Biochemist: The target is the purine-binding chemotaxis protein CheW from Geoalkalibacter: MGQILIFGLAGELYGLEIRCVQEVVVASRLHPVPRAPAALLGAINFHGSVVPVLDLGAWLGFPGSARDPRVIVLADAQARLALAVDHIRRIVSPAADEIFSCADAEAAEYCIQAVFHWDGAVVNLLDVARLTASLESLAVG

The starting minibinder is: SFEEFLKKYRKIVENDLSEEELERILEAFKKYMEKRLGGAKISPSSLFAFALLLPEEVFLEFVKEQ

Here is the predicted structure of the unmutated complex.
């Protein structure tokens, strides 16, 4: 497992593999989309490209809290996204034997693929492919 | 291509929009967002993400505002 970006959601720690992150940018000009669902915060101008910003906490069903002024622009895929999170922490490099895979239904519901410990707390490693697929499964208008 | 976009979209989202209506709506949304974000361009992958996240009635409002 390579480098992991750690961030917070609803008082818990989450992680993203750095290979899934294109850039972390300050979203000083977040443009709302009229009448969009709560999880779609709006759009940013990312180097001349319009990218939607997903409130990850809202998408996963967490109550609202603080919002980091930065957003995590994901590497380009079939559905291009940036993620808004509660607070962005730091990058860490856990050893492979410190990472424990999760396969239960609850982990799948929250798009969690594995867990590891960092600084005395549990970090929930997101499955970005599952997160992206969840857009397709829940796109029921 | 729009045909490839439409094929993926129809596998996931069920609505009563014809191909022509959907194309017109997506173009209107695209123009609105590009203008609002200072001439930034919407890539096909970003447009697809928007299309998955926004309900049909929101798209219809963009057509009306044009």
């Amino acid at each position: 497992m390579g480098q992991i970006l750690i961030f917070g959601l609803a008082g818990e720690l989450y992680g993203l593999e750095i290979r899934c992150v294109q850039e972390v940018v300050v979203a000083s000009r977040l443009h709302p989309v009229p009448r969009a669902p709560a999880a779609l915060l709006g759009a940013i101008n990312f180097h001349g490209s319009v990218v939607p910003v997903l409130d990850l906490g809202a998408w996963l069903g967490f109550p609202g809290s603080a919002r980091d002024p930065r957003v995590i622009v994901l590497a380009d895929a079939q559905a291009r996204l940036a993620l808004a999170v509660d607070h962005i922490r730091r990058i860490v490099s856990p050893a492979a034997d410190e990472i424990f895979s999760c396969a239960d239904a609850e982990a799948a519901e929250y798009c969690i693929q594995a867990v590891f410990h960092w600084d005395g707390a549990v970090v929930n490693l997101l499955d970005v492919a599952r997160l992206t697929a969840s857009l397709e499964s829940l796109a029921v208008g | 291509s729009f045909e490839e976009f439409l094929k993926k979209y129809r596998k996931i989202v069920e609505n009563d929009l014809s191909e022509e209506e959907l194309e017109r709506i997506l173009e209107a949304f695209k123009k609105y967002m590009e203008k609002r974000l200072g001439g930034a361009k919407i890539s096909p992958s970003s447009l697809f993400a928007f299309a998955l996240l926004l309900p049909e009635e929101v798209f219809l409002e963009f057509v009306k505002e044009q």

All structures and binding changes here are computed, and none is confirmed by measurement.

The first round swaps K8D, V13L, F29M and P55H into the binder. What happens?

Structural biologist: Lys8, Val13 and Pro55 rest against the target's Gln78, Ala139 and Pro37 respectively, while Phe29 grazes its Val33. Predicted binding is greatly reduced. The variant has no reliable placement on the target, so no single swap can be blamed.

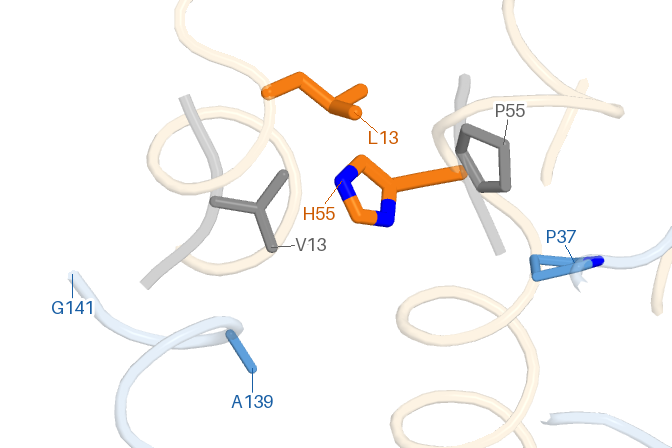
P55H and V13L near target Pro37, Ala139 and Gly141, with old side chains gray, new ones orange and target residues blue. Dashes in these pictures mark polar contacts in a single prediction; only those that persist from model to model count as bonds in the text.

Biochemist: What about V13L, L54Q and E61R?

Structural biologist: Besides Val13's contact, Leu54 covers target Val33, Ala36 and Leu40, and Glu61 forms a salt bridge with target Arg35. Predicted binding is sharply reduced, again with no trustworthy arrangement. A polar group on a greasy patch and an arginine facing another are both plausible causes.

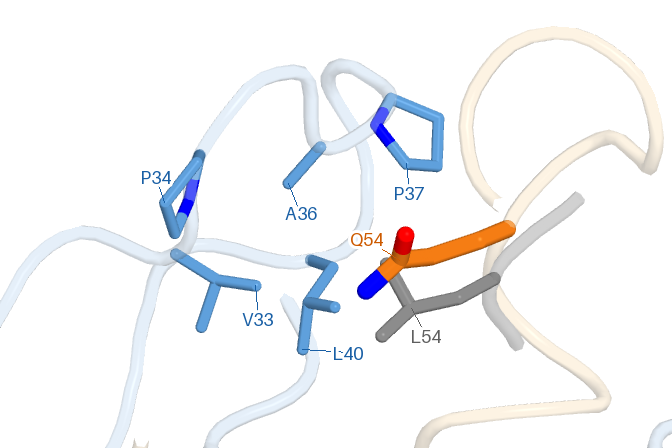
L54Q near target Val33, Ala36 and Leu40.

Biochemist: And A49R with V58A?

Structural biologist: Both sit in helices, Ala49 against target Ala79 and Val58 against target Arg35. Predicted binding is reduced. Ala58 keeps its contact and Arg49 pairs with target Glu136, but the binder's Ile12, Val13 and Ser45 lose interactions. The long arginine may push its neighbors away.

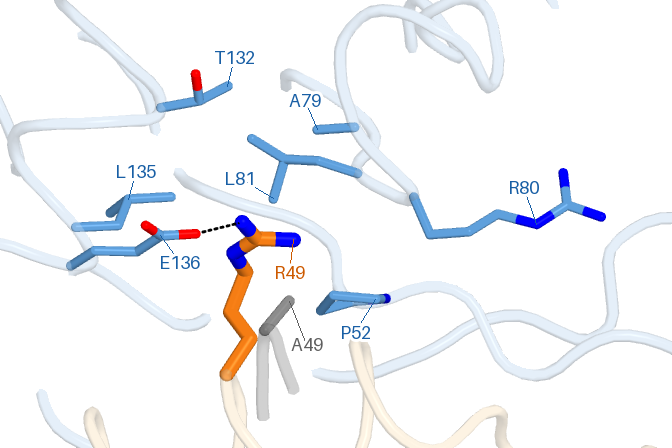
A49R near target Ala79, Leu135 and Glu136.

Biochemist: How do I42L, S43D, S46A and A49V fare?

Structural biologist: Loop residue Ile42 touches target Val50, and Ser43 has no lasting partner. Ser46 hydrogen-bonds to that valine's backbone, and Ala49 meets target Ala79. Predicted binding is improved, making this the incumbent. On the target, Leu42 keeps Val50, Asp43 and Ala46 engage Arg80, and Val49 reaches Pro52. The new salt bridge and nonpolar contacts probably outweigh a few lost interactions, though the credit is shared.

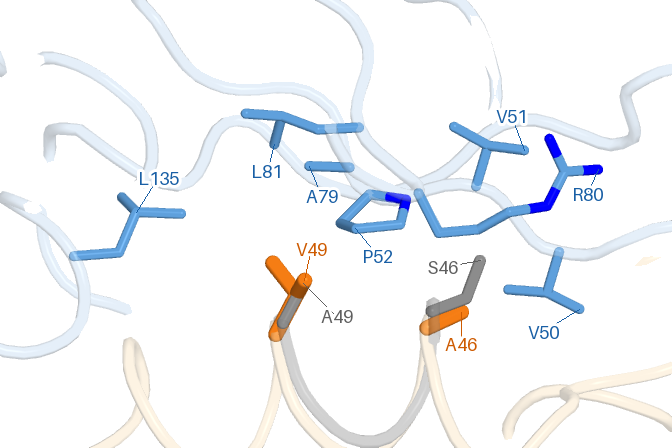
A49V and S46A near target Val50, Pro52 and Arg80.

Biochemist: What comes of S45G and F48K?

Structural biologist: In the incumbent's third helix, Ser45 only brushes target Arg80, and Phe48 target Glu136. Predicted binding is essentially unchanged, so the incumbent stays. Gly45 remains marginal, and Lys48 forms a salt bridge with Glu136, perhaps worth little because both charges already interact well with water.

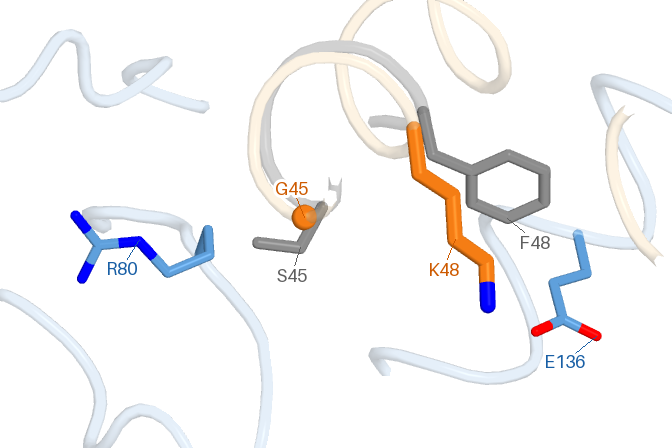
F48K and S45G near target Glu136 and Arg80.

Biochemist: And V49D with P55V?

Structural biologist: Val49 lies against target Pro52, and Pro55 against target Pro37. Predicted binding is heavily reduced, and the docking becomes uncertain. Burying an aspartate among nonpolar groups is likely costly, and losing proline may also loosen the binder's loop.

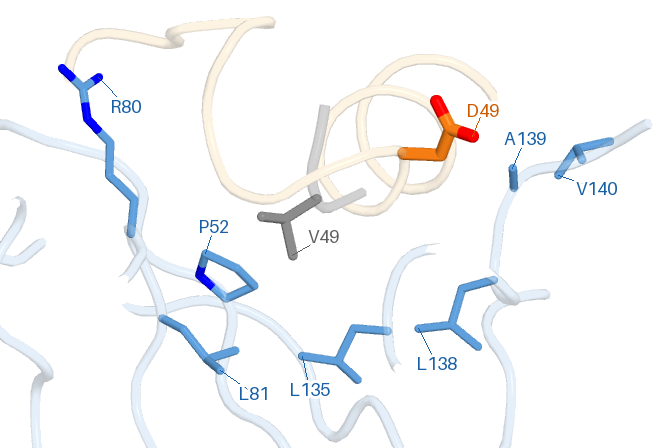
V49D near target Pro52, Leu81 and Leu135.

Biochemist: What do R36Y and A40L do?

Structural biologist: Arg36 skims target His31 and Pro32, while Ala40 nestles against target Asn45, Gly48 and Ser49. Predicted binding is greatly reduced. Tyr36 finds target Pro34, and Leu40 meets target His31, Asn45 and Val50. But the binder's Leu37 loses target Ala43, Ile44 and its hydrogen bond to Asn45, suggesting that the added bulk displaces it.

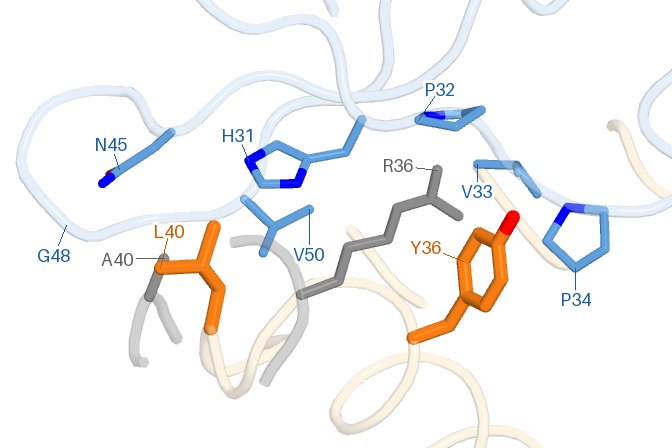
A40L and R36Y near target His31, Pro34 and Asn45.

Biochemist: How about R36K, L37A, D43S and Q66N?

Structural biologist: Arg36 is peripheral, but Leu37, on the second helix, spans target His31, Ala43, Ile44, Asn45 and Val50. Asp43 pairs with target Arg80, and Gln66 is free. Predicted binding is reduced. Although Lys36 gains a backbone hydrogen bond to His31, Ala37 retains only His31 and its backbone bond to Asn45, and Ser43 gives up the salt bridge. Either loss could be responsible.

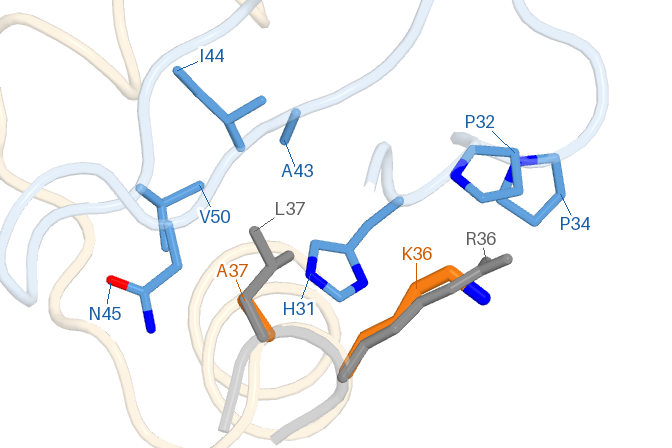
L37A and R36K near target His31, Ala43, Ile44 and Asn45.

Biochemist: What follows from L6V, F48K and L54I?

Structural biologist: Leu6 is off the interface, Phe48 grazes target Glu136, and Leu54 covers target Val33, Ala36 and Leu40. Predicted binding is about the same, and none is kept. Lys48 again pairs with Glu136. Ile54 touches only Leu40, so that smaller nonpolar contact appears sufficient.

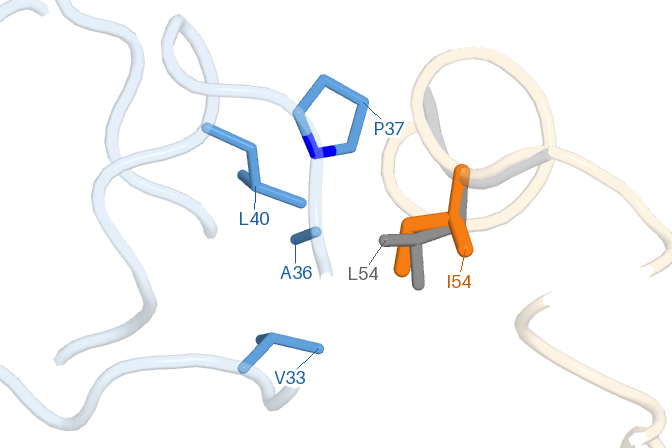
L54I near target Val33, Ala36 and Leu40.

Biochemist: And F29M, R36I, F50L and E65Q?

Structural biologist: Phe29 and Arg36 make glancing contacts. Phe50, in the third helix, lies across target Leu40, Ala43, Val50 and Pro52, and Glu65 pairs with target Arg35. Here predicted binding is strongly reduced. Leu50 reaches only Leu40 and Pro52, and Gln65 loses the salt bridge. The aromatic ring probably fills that patch better, though its effect isn't isolated.

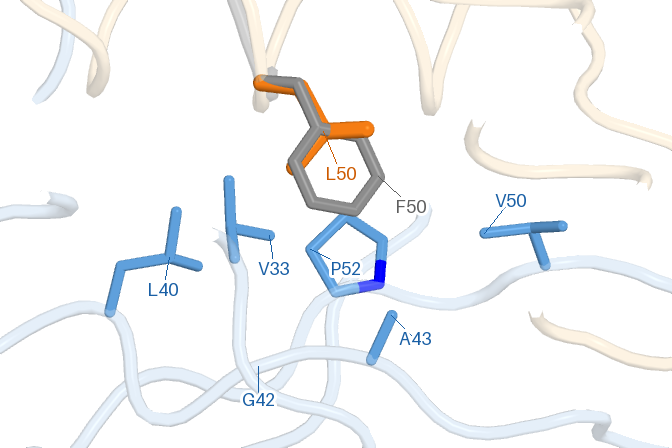
F50L near target Leu40, Ala43, Val50 and Pro52.

Biochemist: What happens with D43S, A46S, F48R and E65K?

Structural biologist: Asp43 and Ala46 engage target Arg80, Phe48 brushes target Glu136, and Glu65 pairs with target Arg35. Predicted binding is reduced. Ser46 hydrogen-bonds to the target backbone at Val50 and Arg80, but Arg48 finds no partner and both salt bridges disappear. Trading acids for neutral or positive groups likely suits these arginines poorly.

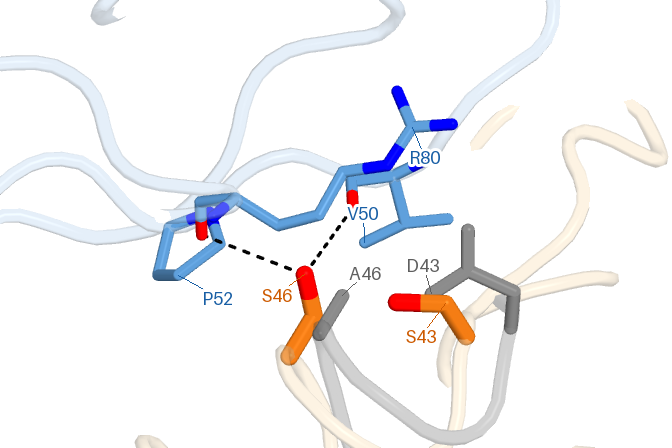
A46S and D43S near target Val50 and Arg80.

Biochemist: How do N15T, S45G and Q66N do?

Structural biologist: Asn15 and Gln66 make no lasting contact, and Ser45 skims target Arg80. Predicted binding is improved, and this becomes the incumbent. The new residues add no contacts, so the interface doesn't explain the gain.

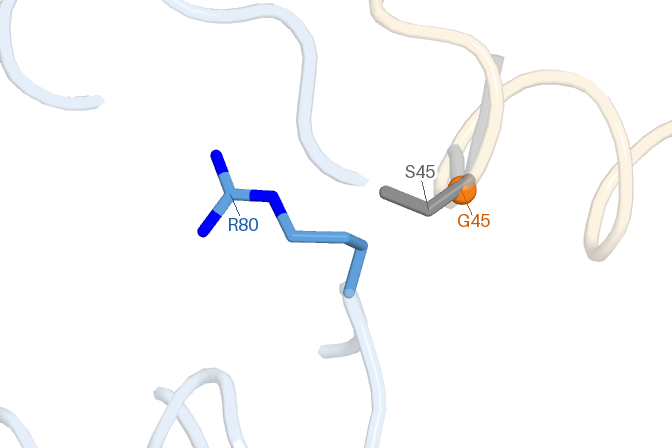
S45G near target Arg80.

Biochemist: What about L37I, A40N, V49R and E61D?

Structural biologist: Leu37 and Ala40 sit around target Asn45, Val49 meets target Pro52, and Glu61 pairs with target Arg35. Predicted binding is severely reduced, with no dependable model of the complex. Crowding at binder positions 40 and 49 would fit earlier rounds, but all four swaps disturb established contacts.

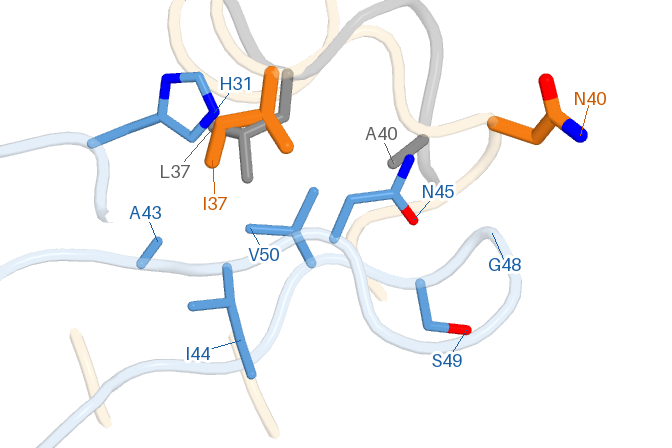
L37I and A40N near target His31, Asn45 and Gly48.

Biochemist: And E19S with L54I?

Structural biologist: Glu19, in the second helix, has no target partner, while Leu54 covers target Val33, Ala36 and Leu40. With this pair, predicted binding is improved, and both enter the incumbent. Ser19 touches nothing on the target and Ile54 only Leu40, leaving the gain unexplained. L54I appeared earlier in a neutral round, so it can't simply take the credit.

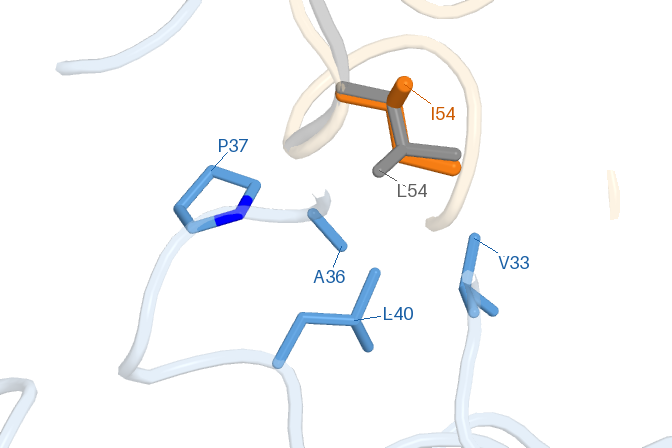
L54I near target Val33, Ala36 and Leu40.

Biochemist: What do K30M, R36Q and E65L bring?

Structural biologist: Lys30 and, in this incumbent, Glu65 lack steady partners, and Arg36 skims target His31, Pro32 and Pro34. Predicted binding is effectively unchanged, so they aren't adopted. Gln36 hydrogen-bonds to His31, perhaps merely replacing a bond to water.

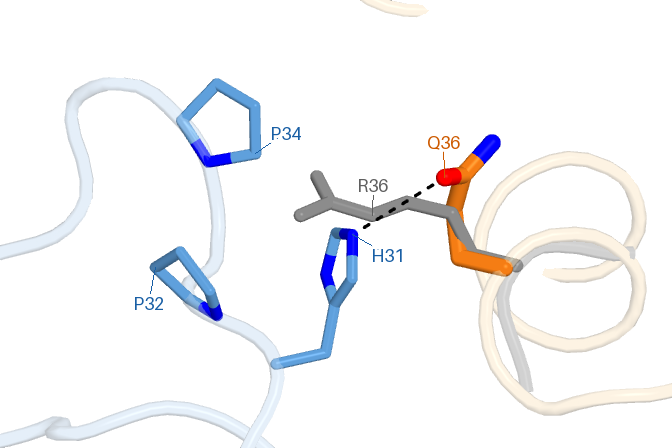
R36Q near target His31, Pro32 and Pro34.

Biochemist: And F2I with E14P?

Structural biologist: Neither Phe2, in the first helix, nor Glu14, in the following loop, holds the target. Predicted binding is about level, and the incumbent stands. Pro14 just grazes target Ala139 and Val140, probably too lightly to matter.

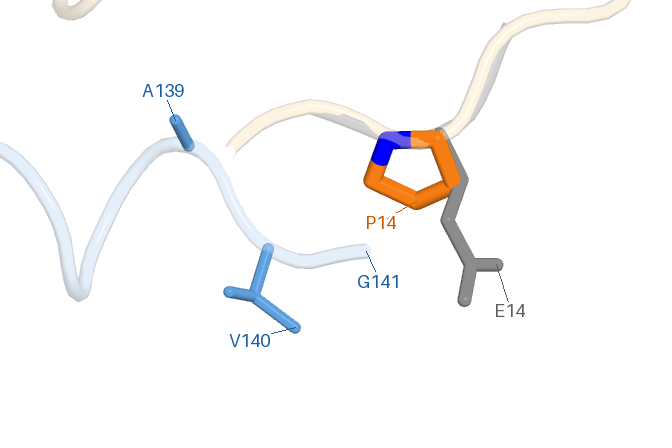
E14P near target Ala139 and Val140.

Biochemist: What about R36Q together with F48K?

Structural biologist: Arg36 skims the target loop around His31, and Phe48 now has no steady contact. Predicted binding is reduced. Gln36 touches His31 without the hydrogen bond, and Lys48 pairs with target Glu136. Each featured in neutral rounds, and these contacts don't account for the decline.

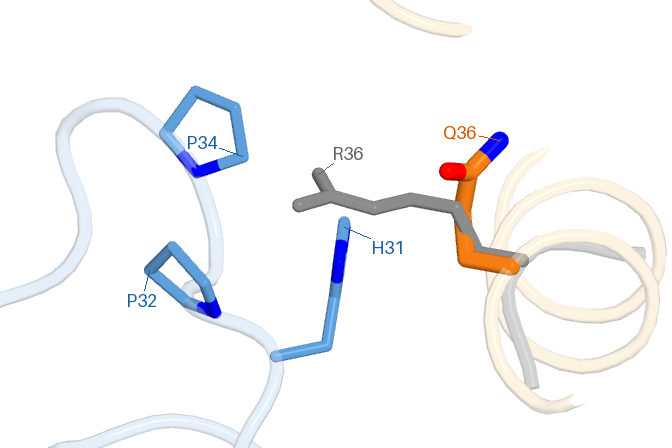
R36Q near target His31, Pro32 and Pro34.

Biochemist: How do I12K and L42Y fare?

Structural biologist: Ile12 rests on target Glu136, and Leu42 on target Val50. Predicted binding is greatly reduced. Both replacements keep those partners, though Lys12 forms no salt bridge. The binder's Leu37, Ala40 and Leu52 each lose a contact, suggesting that the larger side chains unseat it.

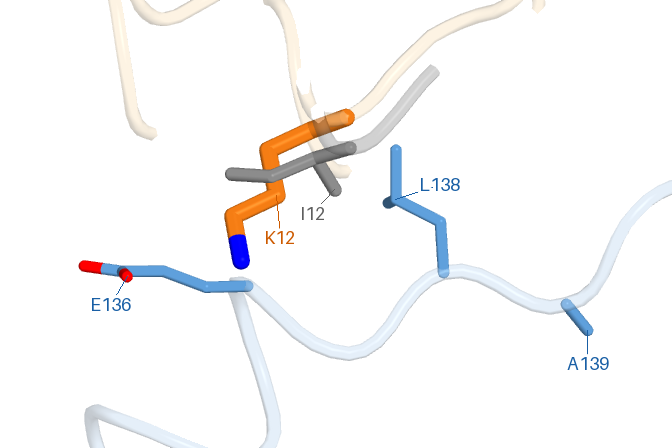
I12K near target Glu136, Leu138 and Ala139.

Biochemist: Which design is best overall?

Structural biologist: The one carrying N15T, E19S, I42L, S43D, S45G, S46A, A49V, L54I and Q66N. Its interface is confidently modelled, and its predicted binding is greatly improved over the start: SFEEFLKKYRKIVETDLSSEELERILEAFKKYMEKRLGGAKLDPGALFVFALLIPEEVFLEFVKEN

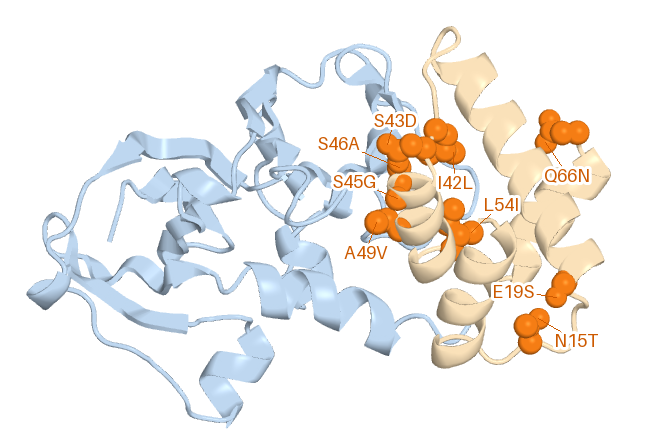
The final complex, with the target pale blue, the binder pale orange and side chains that differ from the start as orange spheres.

Biochemist: So what does this target want?

Structural biologist: The predictions favor a closely fitted nonpolar core. The binder's Val49, aromatic Phe50, Leu53 and Ile54 together cover the patch formed by target Leu40, Pro52 and Trp59, while Ile12 and Leu52 meet the target helix around Glu136. Leu37, a small Ala40 and an aliphatic Leu42 fit the stretch from target Ala43 to Val50, where Lys41 adds backbone hydrogen bonds. Acids at binder positions 43 and 61 complement target Arg80 and Arg35.

Since the swaps came in groups, the cautions are inferences: avoid charge at binder position 49, polarity at 54, bulk at 40 and 42, smaller side chains at 37 and 50, and losing Pro55 or those acids. Extra salt bridges to target Glu136 bring no predicted gain.